Side-chain substitutions in a nanobody against a DsbD domain

The target was a protein from Bacteroidota containing the N-terminal domain of the thiol:disulfide interchange protein DsbD. The binder was a nanobody, numbered here sequentially along its chain rather than by an antibody scheme.

Target sequence: MEKHCAMKDMRTIALALSLFAGLPLSAQLNPVSWTFESRALGEGEYELVMTADLDPGWNIYSQYLESDDGPVRTSFYFELPDGVELLGKTSEEGHRKEGYDSLFDMNVVKFSGRVVFRQRVKAPAGGHIQGAVEYMTCDDERCLPPREVPFSIALQ

Starting nanobody: EVQLLESGGGLVQPGGSLRLSCAASGRTDKIYLMGWFRQAPGKGREFVATIWRSGKVTYYGDSVKGRFTISRDNSKNTAYLQMNSLRAEDTAVYYCAAAPRPSSFTLSPSSYIYWGQGTQVTVSS

Predicted complex (target, then binder):
């Protein structure tokens, strides 16, 4: 009587097969994800919070390395229009490792997993803090080229 | 205060190989990055490869990945570019370059302070 069943699983099988078709993968690794936010501290002060989430096995490097001869350190650049002032240094909190790094043949300070950088500022309410972060990331075998990521942090 | 001298250029058939050398002299303690750029007639300088002082961190231009290999021997203050599977579009003057430290512009000519005079590589039937 009614024999009109259509198979709808062909797309799923074809997708799985095409993933193994041997096409060259020009995959662009992006093992570091950045988020940027702020917290009001009261009395015109804010805490800028810059967070890096790293894929397993990947590291970024401390802002406060003793030498410029190794990896590119993490560096924050903040635009400071009238009424905006940085208070103190940018802090680093995360899974910290200090020691010899064979990719650079030197001692370094690096972070894995999640690392949170905090910067206190004095600023007018309701604006944004513009800037950029420069960083380099490596796993045990290789490094990606250093990158610069622009940001616009709402003061809330 | 740093001098770079390239050698090993020449004429080669498509599919052939060449090995370029770049010998550094002078204040070689100022050299952290060594790299290669190339310039074909009427074009700007194209990034080819770079290698960090440790010898273990390298970057390659997309057009040469898998065909070219950069290496360095710090005891001789020399970098090498092994060029395999050469093509007509690899024809260019190849320049050695060096820098005292890395940056986010490591793949750009602007990151390099010291330059050699160049060596011609010609790939032709």
């Amino acid at each position: 009587m009614e024999k009109h069943c259509a198979m709808k699983d062909m797309r799923t099988i074809a997708l799985a097969l095409s993933l193994f078709a041997g096409l060259p993968l020009s995959a662009q690794l992006n093992p570091v994800s950045w988020t940027f936010e702020s917290r009001a501290l009261g009395e015109g002060e804010y805490e800028l919070v810059m967070t890096a989430d790293l894929d397993p096995g990947w590291n970024i490097y401390s802002q406060y390395l003793e030498s410029d001869d190794g990896p590119v350190r993490t560096s924050f650049y903040f635009e400071l229009p009238d009424g905006v002032e940085l208070l103190g240094k940018t802090s680093e909190e995360g899974h910290r490792k200090e020691g010899y790094d064979s990719l650079f043949d030197m001692n370094v300070v690096k972070f894995s997993g999640r690392v949170v950088f905090r910067q206190r500022v004095k600023a007018p309410a309701g604006g944004h803090i513009q800037g950029a972060v420069e960083y380099m990331t490596c796993d045990d075998e290789r490094c990606l080229p250093p990158r610069e990521v622009p940001f616009s942090i709402a003061l809330q | 205060e740093v001098q770079l001298l390239e050698s090993g250029g020449g004429l080669v058939q498509p599919g052939g190989s060449l090995r370029l050398s770049c010998a550094a002299s002078g204040r070689t303690d100022k050299i952290y990055l060594m790299g290669w750029f190339r310039q074909a007639p009427g074009k700007g300088r194209e990034f080819v490869a770079t290698i960090w002082r440790s010898g273990k961190v390298t970057y390659y231009g997309d057009s040469v990945k898998g065909r070219f290999t950069i290496s360095r021997d710090n005891s001789k203050n020399t970098a090498y570019l092994q060029m395999n599977s050469l093509r007509a579009e690899d024809t260019a003057v190849y320049y050695c370059a060096a820098a005292p430290r890395p940056s986010s512009f490591t793949l750009s000519p602007s990151s390099y302070i010291y330059w050699g005079q160049g060596t011609q590589v010609t790939v032709s039937s």

The site on the target comprised a loop from D68 to R73, a stretch from S102 to D105, E134 and M136, and a segment from C143 to E148. All structures and binding effects described here were computed, and none was measured. Each round was compared with the parent sequence, meaning the best design up to that point.

In the first round, T106->F was introduced into the binder's CDR3, and the predicted affinity was severely compromised. The threonine had made no steady contact with the target, yet with phenylalanine the complex could not be modelled with confidence. The contacts did not explain this, although a large ring may have been hard to accommodate near the target's P145 and P146.

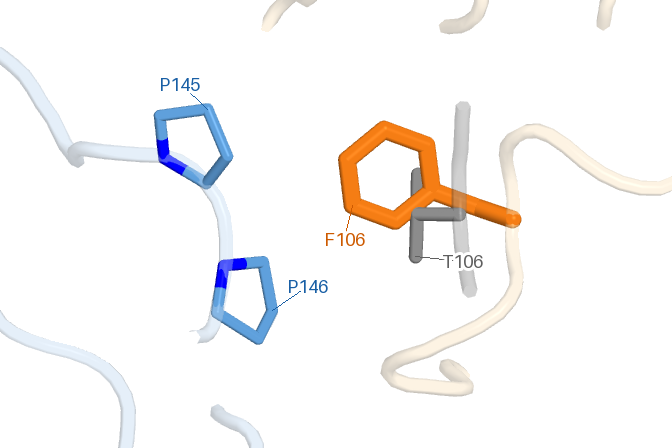
T106->F beside target P145 and P146, with the old side chain in gray, the new one in orange and target residues in blue. Only one of the repeated predictions is pictured each time, with dashes for its possible hydrogen bonds; a bond that most other predictions lack is treated as absent in the text.

Bearing S104->L in CDR3, the binder was predicted to bind much less strongly. The serine had hydrogen-bonded to the target's E134 through both backbone and side chain, while lying against P146 and R147. The leucine variant had no reliable binding position. Leucine lacks a hydroxyl and adds greasy bulk, which presumably suited a spot beside a carboxylate poorly.

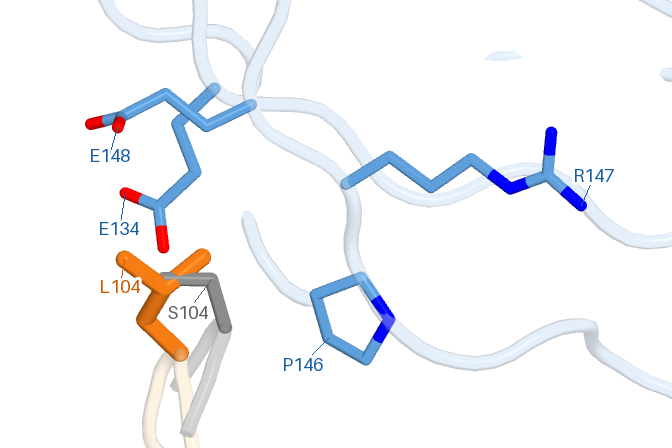
S104->L with target E134, P146, R147 and E148.

The V57->P variant, altered in CDR2, was expected to bind far more weakly. Valine had rested on a hydrophobic patch formed by the target's L103, F104 and C143, whereas the proline variant found no convincing fit. Proline is also nonpolar, but it restricts the backbone and has no amide hydrogen, so it may have distorted the loop.

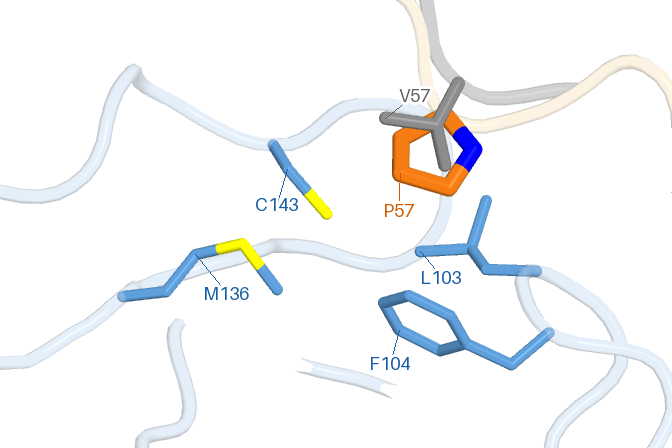
V57->P with target L103, F104, M136 and C143.

With R101->T in CDR3, the design was likely a much poorer binder than the parent sequence. Arginine had lain against the target's D68 and formed a salt bridge with it. Threonine is short and neutral, and its inability to supply that pairing may explain why the variant's placement was uncertain.

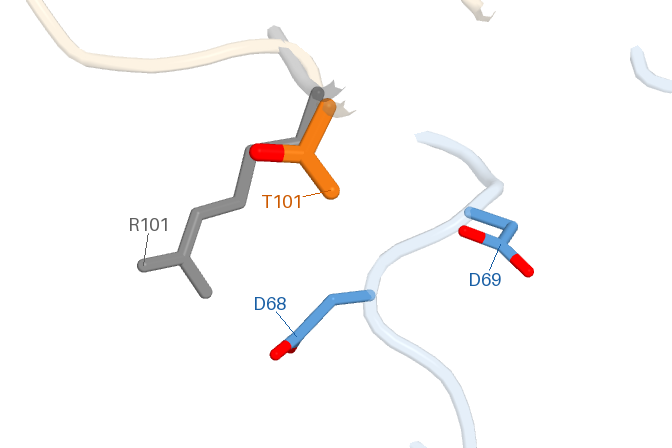
R101->T, laid onto the earlier design's pose, with target D68 and D69.

The computed consequence of K56->I, in CDR2, was a large loss in complex formation. Lysine had done three jobs on the target, hydrogen-bonding to the S102 backbone, packing against L103 and pairing with the charge of D105. No trustworthy complex emerged with isoleucine, which could offer hydrocarbon for packing but neither of the polar interactions.

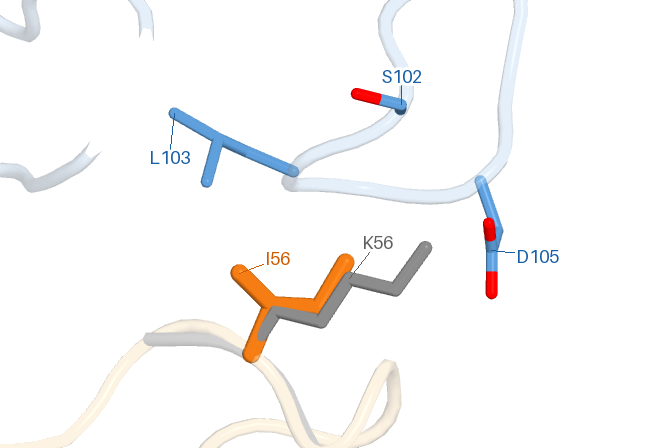
K56->I, laid onto the earlier design's pose, with target S102, L103 and D105.

The Y32->I variant, altered in CDR1, was compared with the parent sequence, and its predicted binding was judged better. Tyrosine had packed against the target's D69 and G70 and hydrogen-bonded to their backbone, while isoleucine only packed against D69. Fewer contacts do not account for a gain, though a smaller side chain may have sat more comfortably against this loop. The variant became the parent sequence.

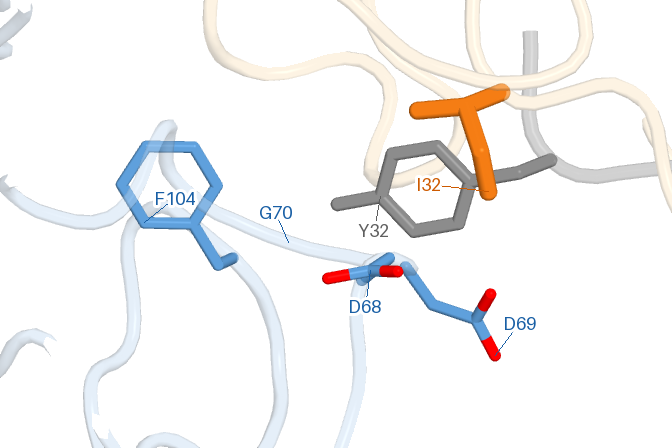
Y32->I with target D68, D69, G70 and F104.

Introduced together, R53->N/S103->H/S104->H gave a severely compromised predicted affinity. In CDR2, position 53 lost its salt bridge to the target's D69. In CDR3, S103 had grazed the target's V72, E134 and P146, and histidine grazed only V72. H104 still hydrogen-bonded to E134, but lost the backbone hydrogen bond and the packing against R147.

The whole binder also shifted. Its Y59 and R101 gained packing against the target's M136 and D68, respectively, while its W52 left P146 and its P102 left V72. Two adjacent rings may have displaced CDR3, but no one substitution could be blamed.

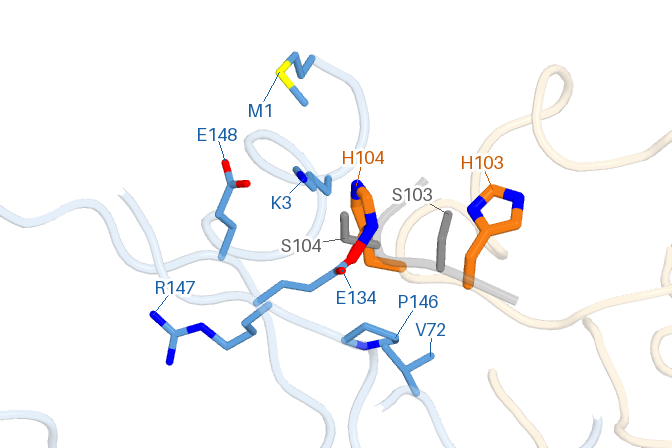
S103->H and S104->H with target residues including V72, E134, P146 and R147.

Bearing S54->W in CDR2, the binder was modelled as binding much less strongly. Serine had hydrogen-bonded to the backbone of the target's L103 and nestled against F104. With tryptophan there was no dependable docked structure. The neighbourhood was hydrophobic, but it probably had no room for an indole ring.

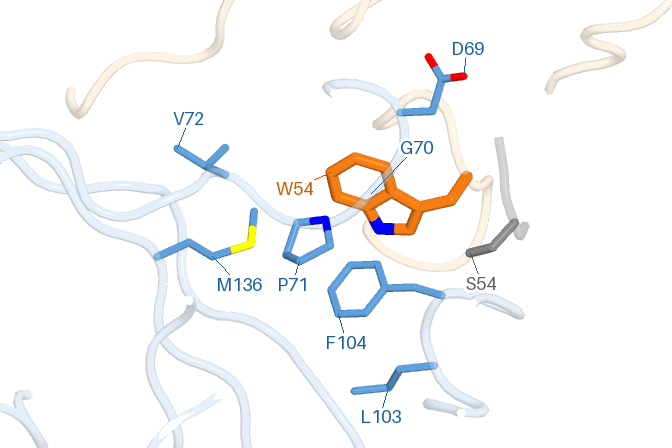
S54->W with target residues including G70, P71, L103, F104 and M136.

The R101->L variant was expected to bind far more weakly. The CDR3 arginine's salt bridge with the target's D68 was again removed, and again the binder could not be placed reliably. Since a small polar residue and a larger nonpolar one fared alike, the positive charge, perhaps together with its reach, seemed to be what mattered.

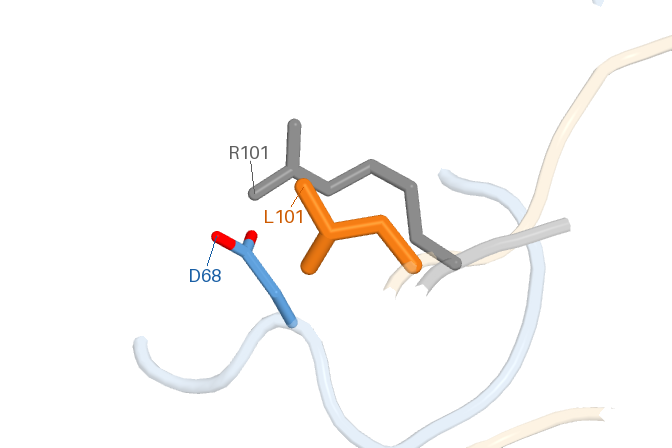
R101->L with target D68.

With S111->G in CDR3, the design was likely a better binder than the parent sequence. Neither residue made steady contact with the target. Elsewhere, the binder's R101 gained packing against the target's D68, and its P102 lost packing against V72. Glycine permits backbone angles that other residues disfavor, so it may have let CDR3 settle differently, but the contacts gave no clear cause. This variant became the parent sequence and now carried both I32 and G111.

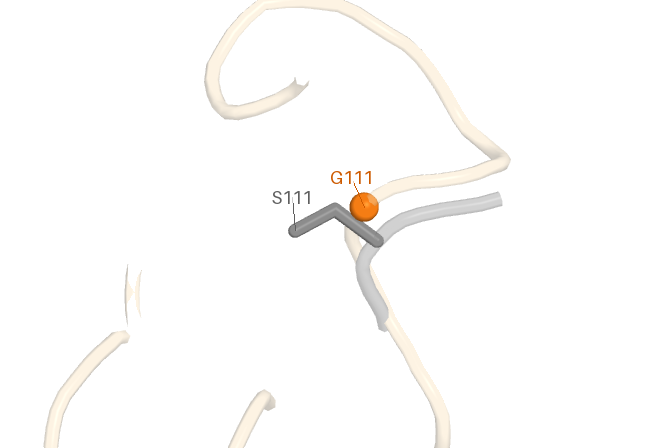
S111->G, with no target residue close enough to be drawn.

For K56->R/T106->N/Y112->V, the computed consequence was a large loss in complex formation. The CDR2 lysine had engaged the target's S102, L103 and D105. In CDR3, T106 had only brushed the target's P146, and Y112 had no steady contact. The variant yielded no credible complex, so keeping a positive charge at position 56 was not enough in this combination. The bulkier guanidinium group or a disturbed CDR3 could each have been responsible.

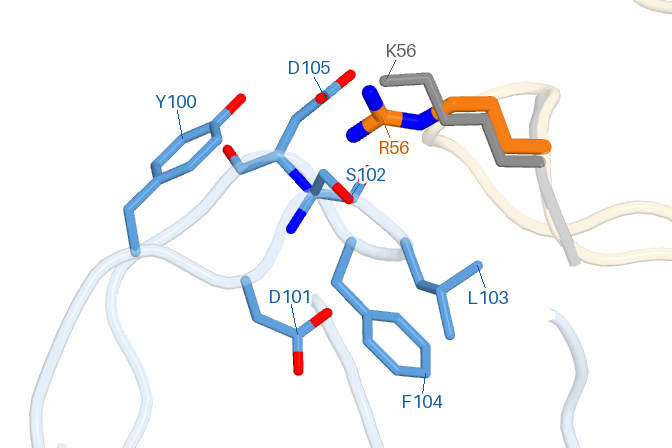
K56->R, laid onto the earlier design's pose, with target residues including S102, L103, F104 and D105.

The W52->S/Y59->V/S104->L variant was compared with the parent sequence, and its predicted binding was judged far worse. In CDR2, W52 had covered the target's F104, M136 and P146 and hydrogen-bonded to the G70 backbone. Y59 had lain along the target from C143 to P146, hydrogen-bonding to the L144 backbone. S104 in CDR3 had held the target's E134.

No well-defined complex remained. Shrinking two aromatic residues would remove much packing surface, but S104->L alone had already caused a large predicted loss, so their share was unknown.

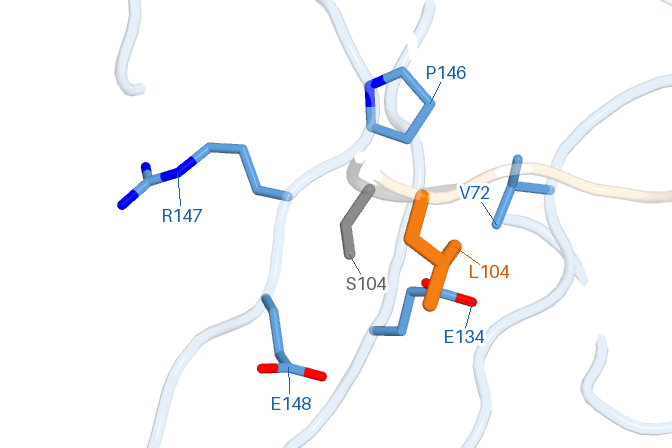
S104->L, laid onto the earlier design's pose, with target V72, E134, P146, R147 and E148.

Introduced into CDR2, R53->K left the predicted affinity about the same. Arginine had formed a salt bridge with the target's D69, whereas lysine kept the charge but made no steady contact. That bridge therefore seemed to contribute little in this setting. The parent sequence was retained.

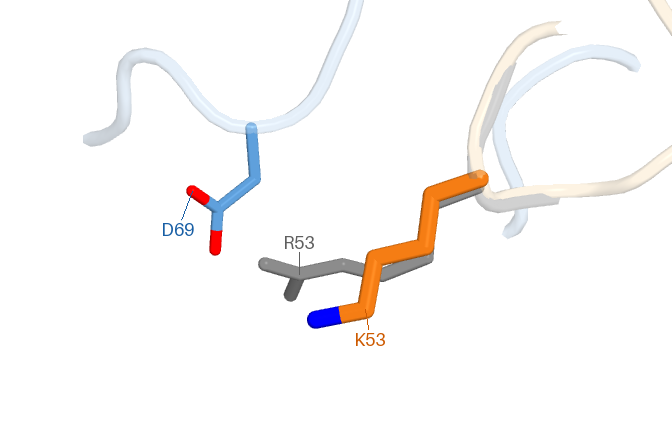
R53->K with target D69.

Bearing I32->N/R53->K/P100->V, the binder was predicted to bind more strongly. In CDR1, isoleucine had merely packed against the target's D69. Asparagine packed against D68 and D69 and hydrogen-bonded to the backbone of D68, D69 and G70, as suits a compact amide facing a loop's exposed peptide groups. This time K53 in CDR2 kept the salt bridge with D69 and packed against it as well. In CDR3, P100 had made no steady contact, and valine just grazed the target's D68.

Elsewhere, the binder's P102 regained the target's V72 and its S104 packed against P146, although its R101 came close to the like-charged R73. The new hydrogen bonds were a plausible source of the gain, but asparagine was never tried alone. All three substitutions entered the parent sequence.

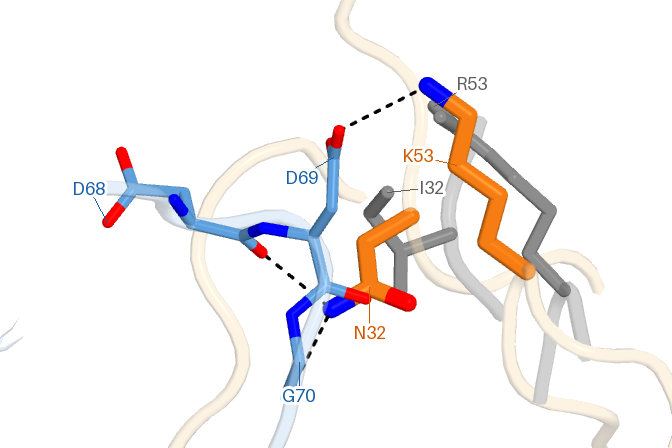
I32->N and R53->K with target D68, D69 and G70.

The D29->E variant, altered in CDR1, was expected to bind about as strongly. Aspartate had only skimmed the target's D69, and glutamate, with the same charge on a longer side chain, made no steady contact. So marginal a contact apparently mattered little, and the substitution was not kept.

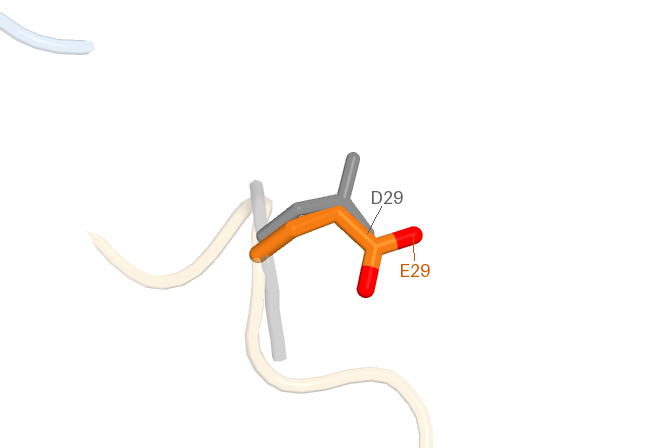
D29->E, with no target residue close enough to be drawn.

With S54->A in CDR2, the design was likely on par with the parent sequence. Alanine gave up the hydrogen bond to the backbone of the target's L103 but still packed against F104. The binder's P102 gained contact with the target's D68, while its V57 lost contact with L103. Set beside the tryptophan result, this suggested that small size mattered more here than the hydroxyl. The parent sequence kept its serine.

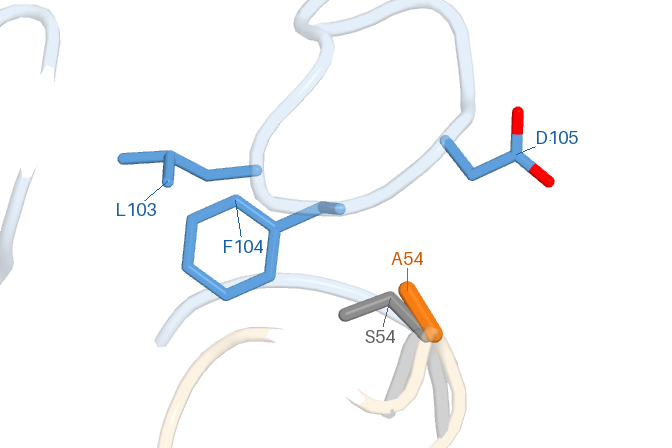
S54->A with target L103, F104 and D105.

The best design overall differed from the start by Y32->N/R53->K/P100->V/S111->G. It was predicted to bind far better than the starting nanobody, and its interface was modelled with confidence.

Final nanobody: EVQLLESGGGLVQPGGSLRLSCAASGRTDKINLMGWFRQAPGKGREFVATIWKSGKVTYYGDSVKGRFTISRDNSKNTAYLQMNSLRAEDTAVYYCAAAVRPSSFTLSPSGYIYWGQGTQVTVSS

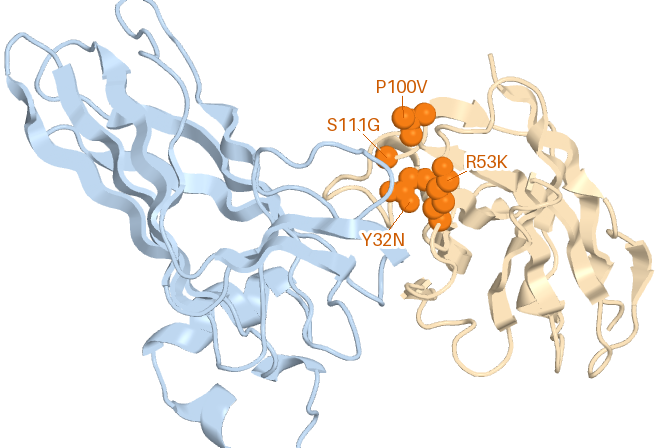
The final complex, with the target in pale blue, the binder in pale orange and the side chains that differ from the start as orange spheres.

For this target, the predictions favored a binder that met the acidic loop with positive charge and compact hydrogen-bonding groups. That meant arginine at binder position 101 for the target's D68 and, in the best combination, asparagine at 32 and lysine at 53, with valine at 100 and glycine at 111 in CDR3. They also favored serine at 104 for the target's E134, and lysine at 56, which in the final model still held the target's S102 and L103 but no longer paired with D105.

The target's hydrophobic surface, including L103, F104, M136 and C143 to P146, was covered by the binder's W52, V57, Y59 and L107, though of these only V57 was tested alone. Position 54 called for a small residue, either serine or alanine. The predictions argued against large rings at 54 or 106, proline at 57, leucine at 104, and neutral replacements such as isoleucine at 56 or threonine and leucine at 101.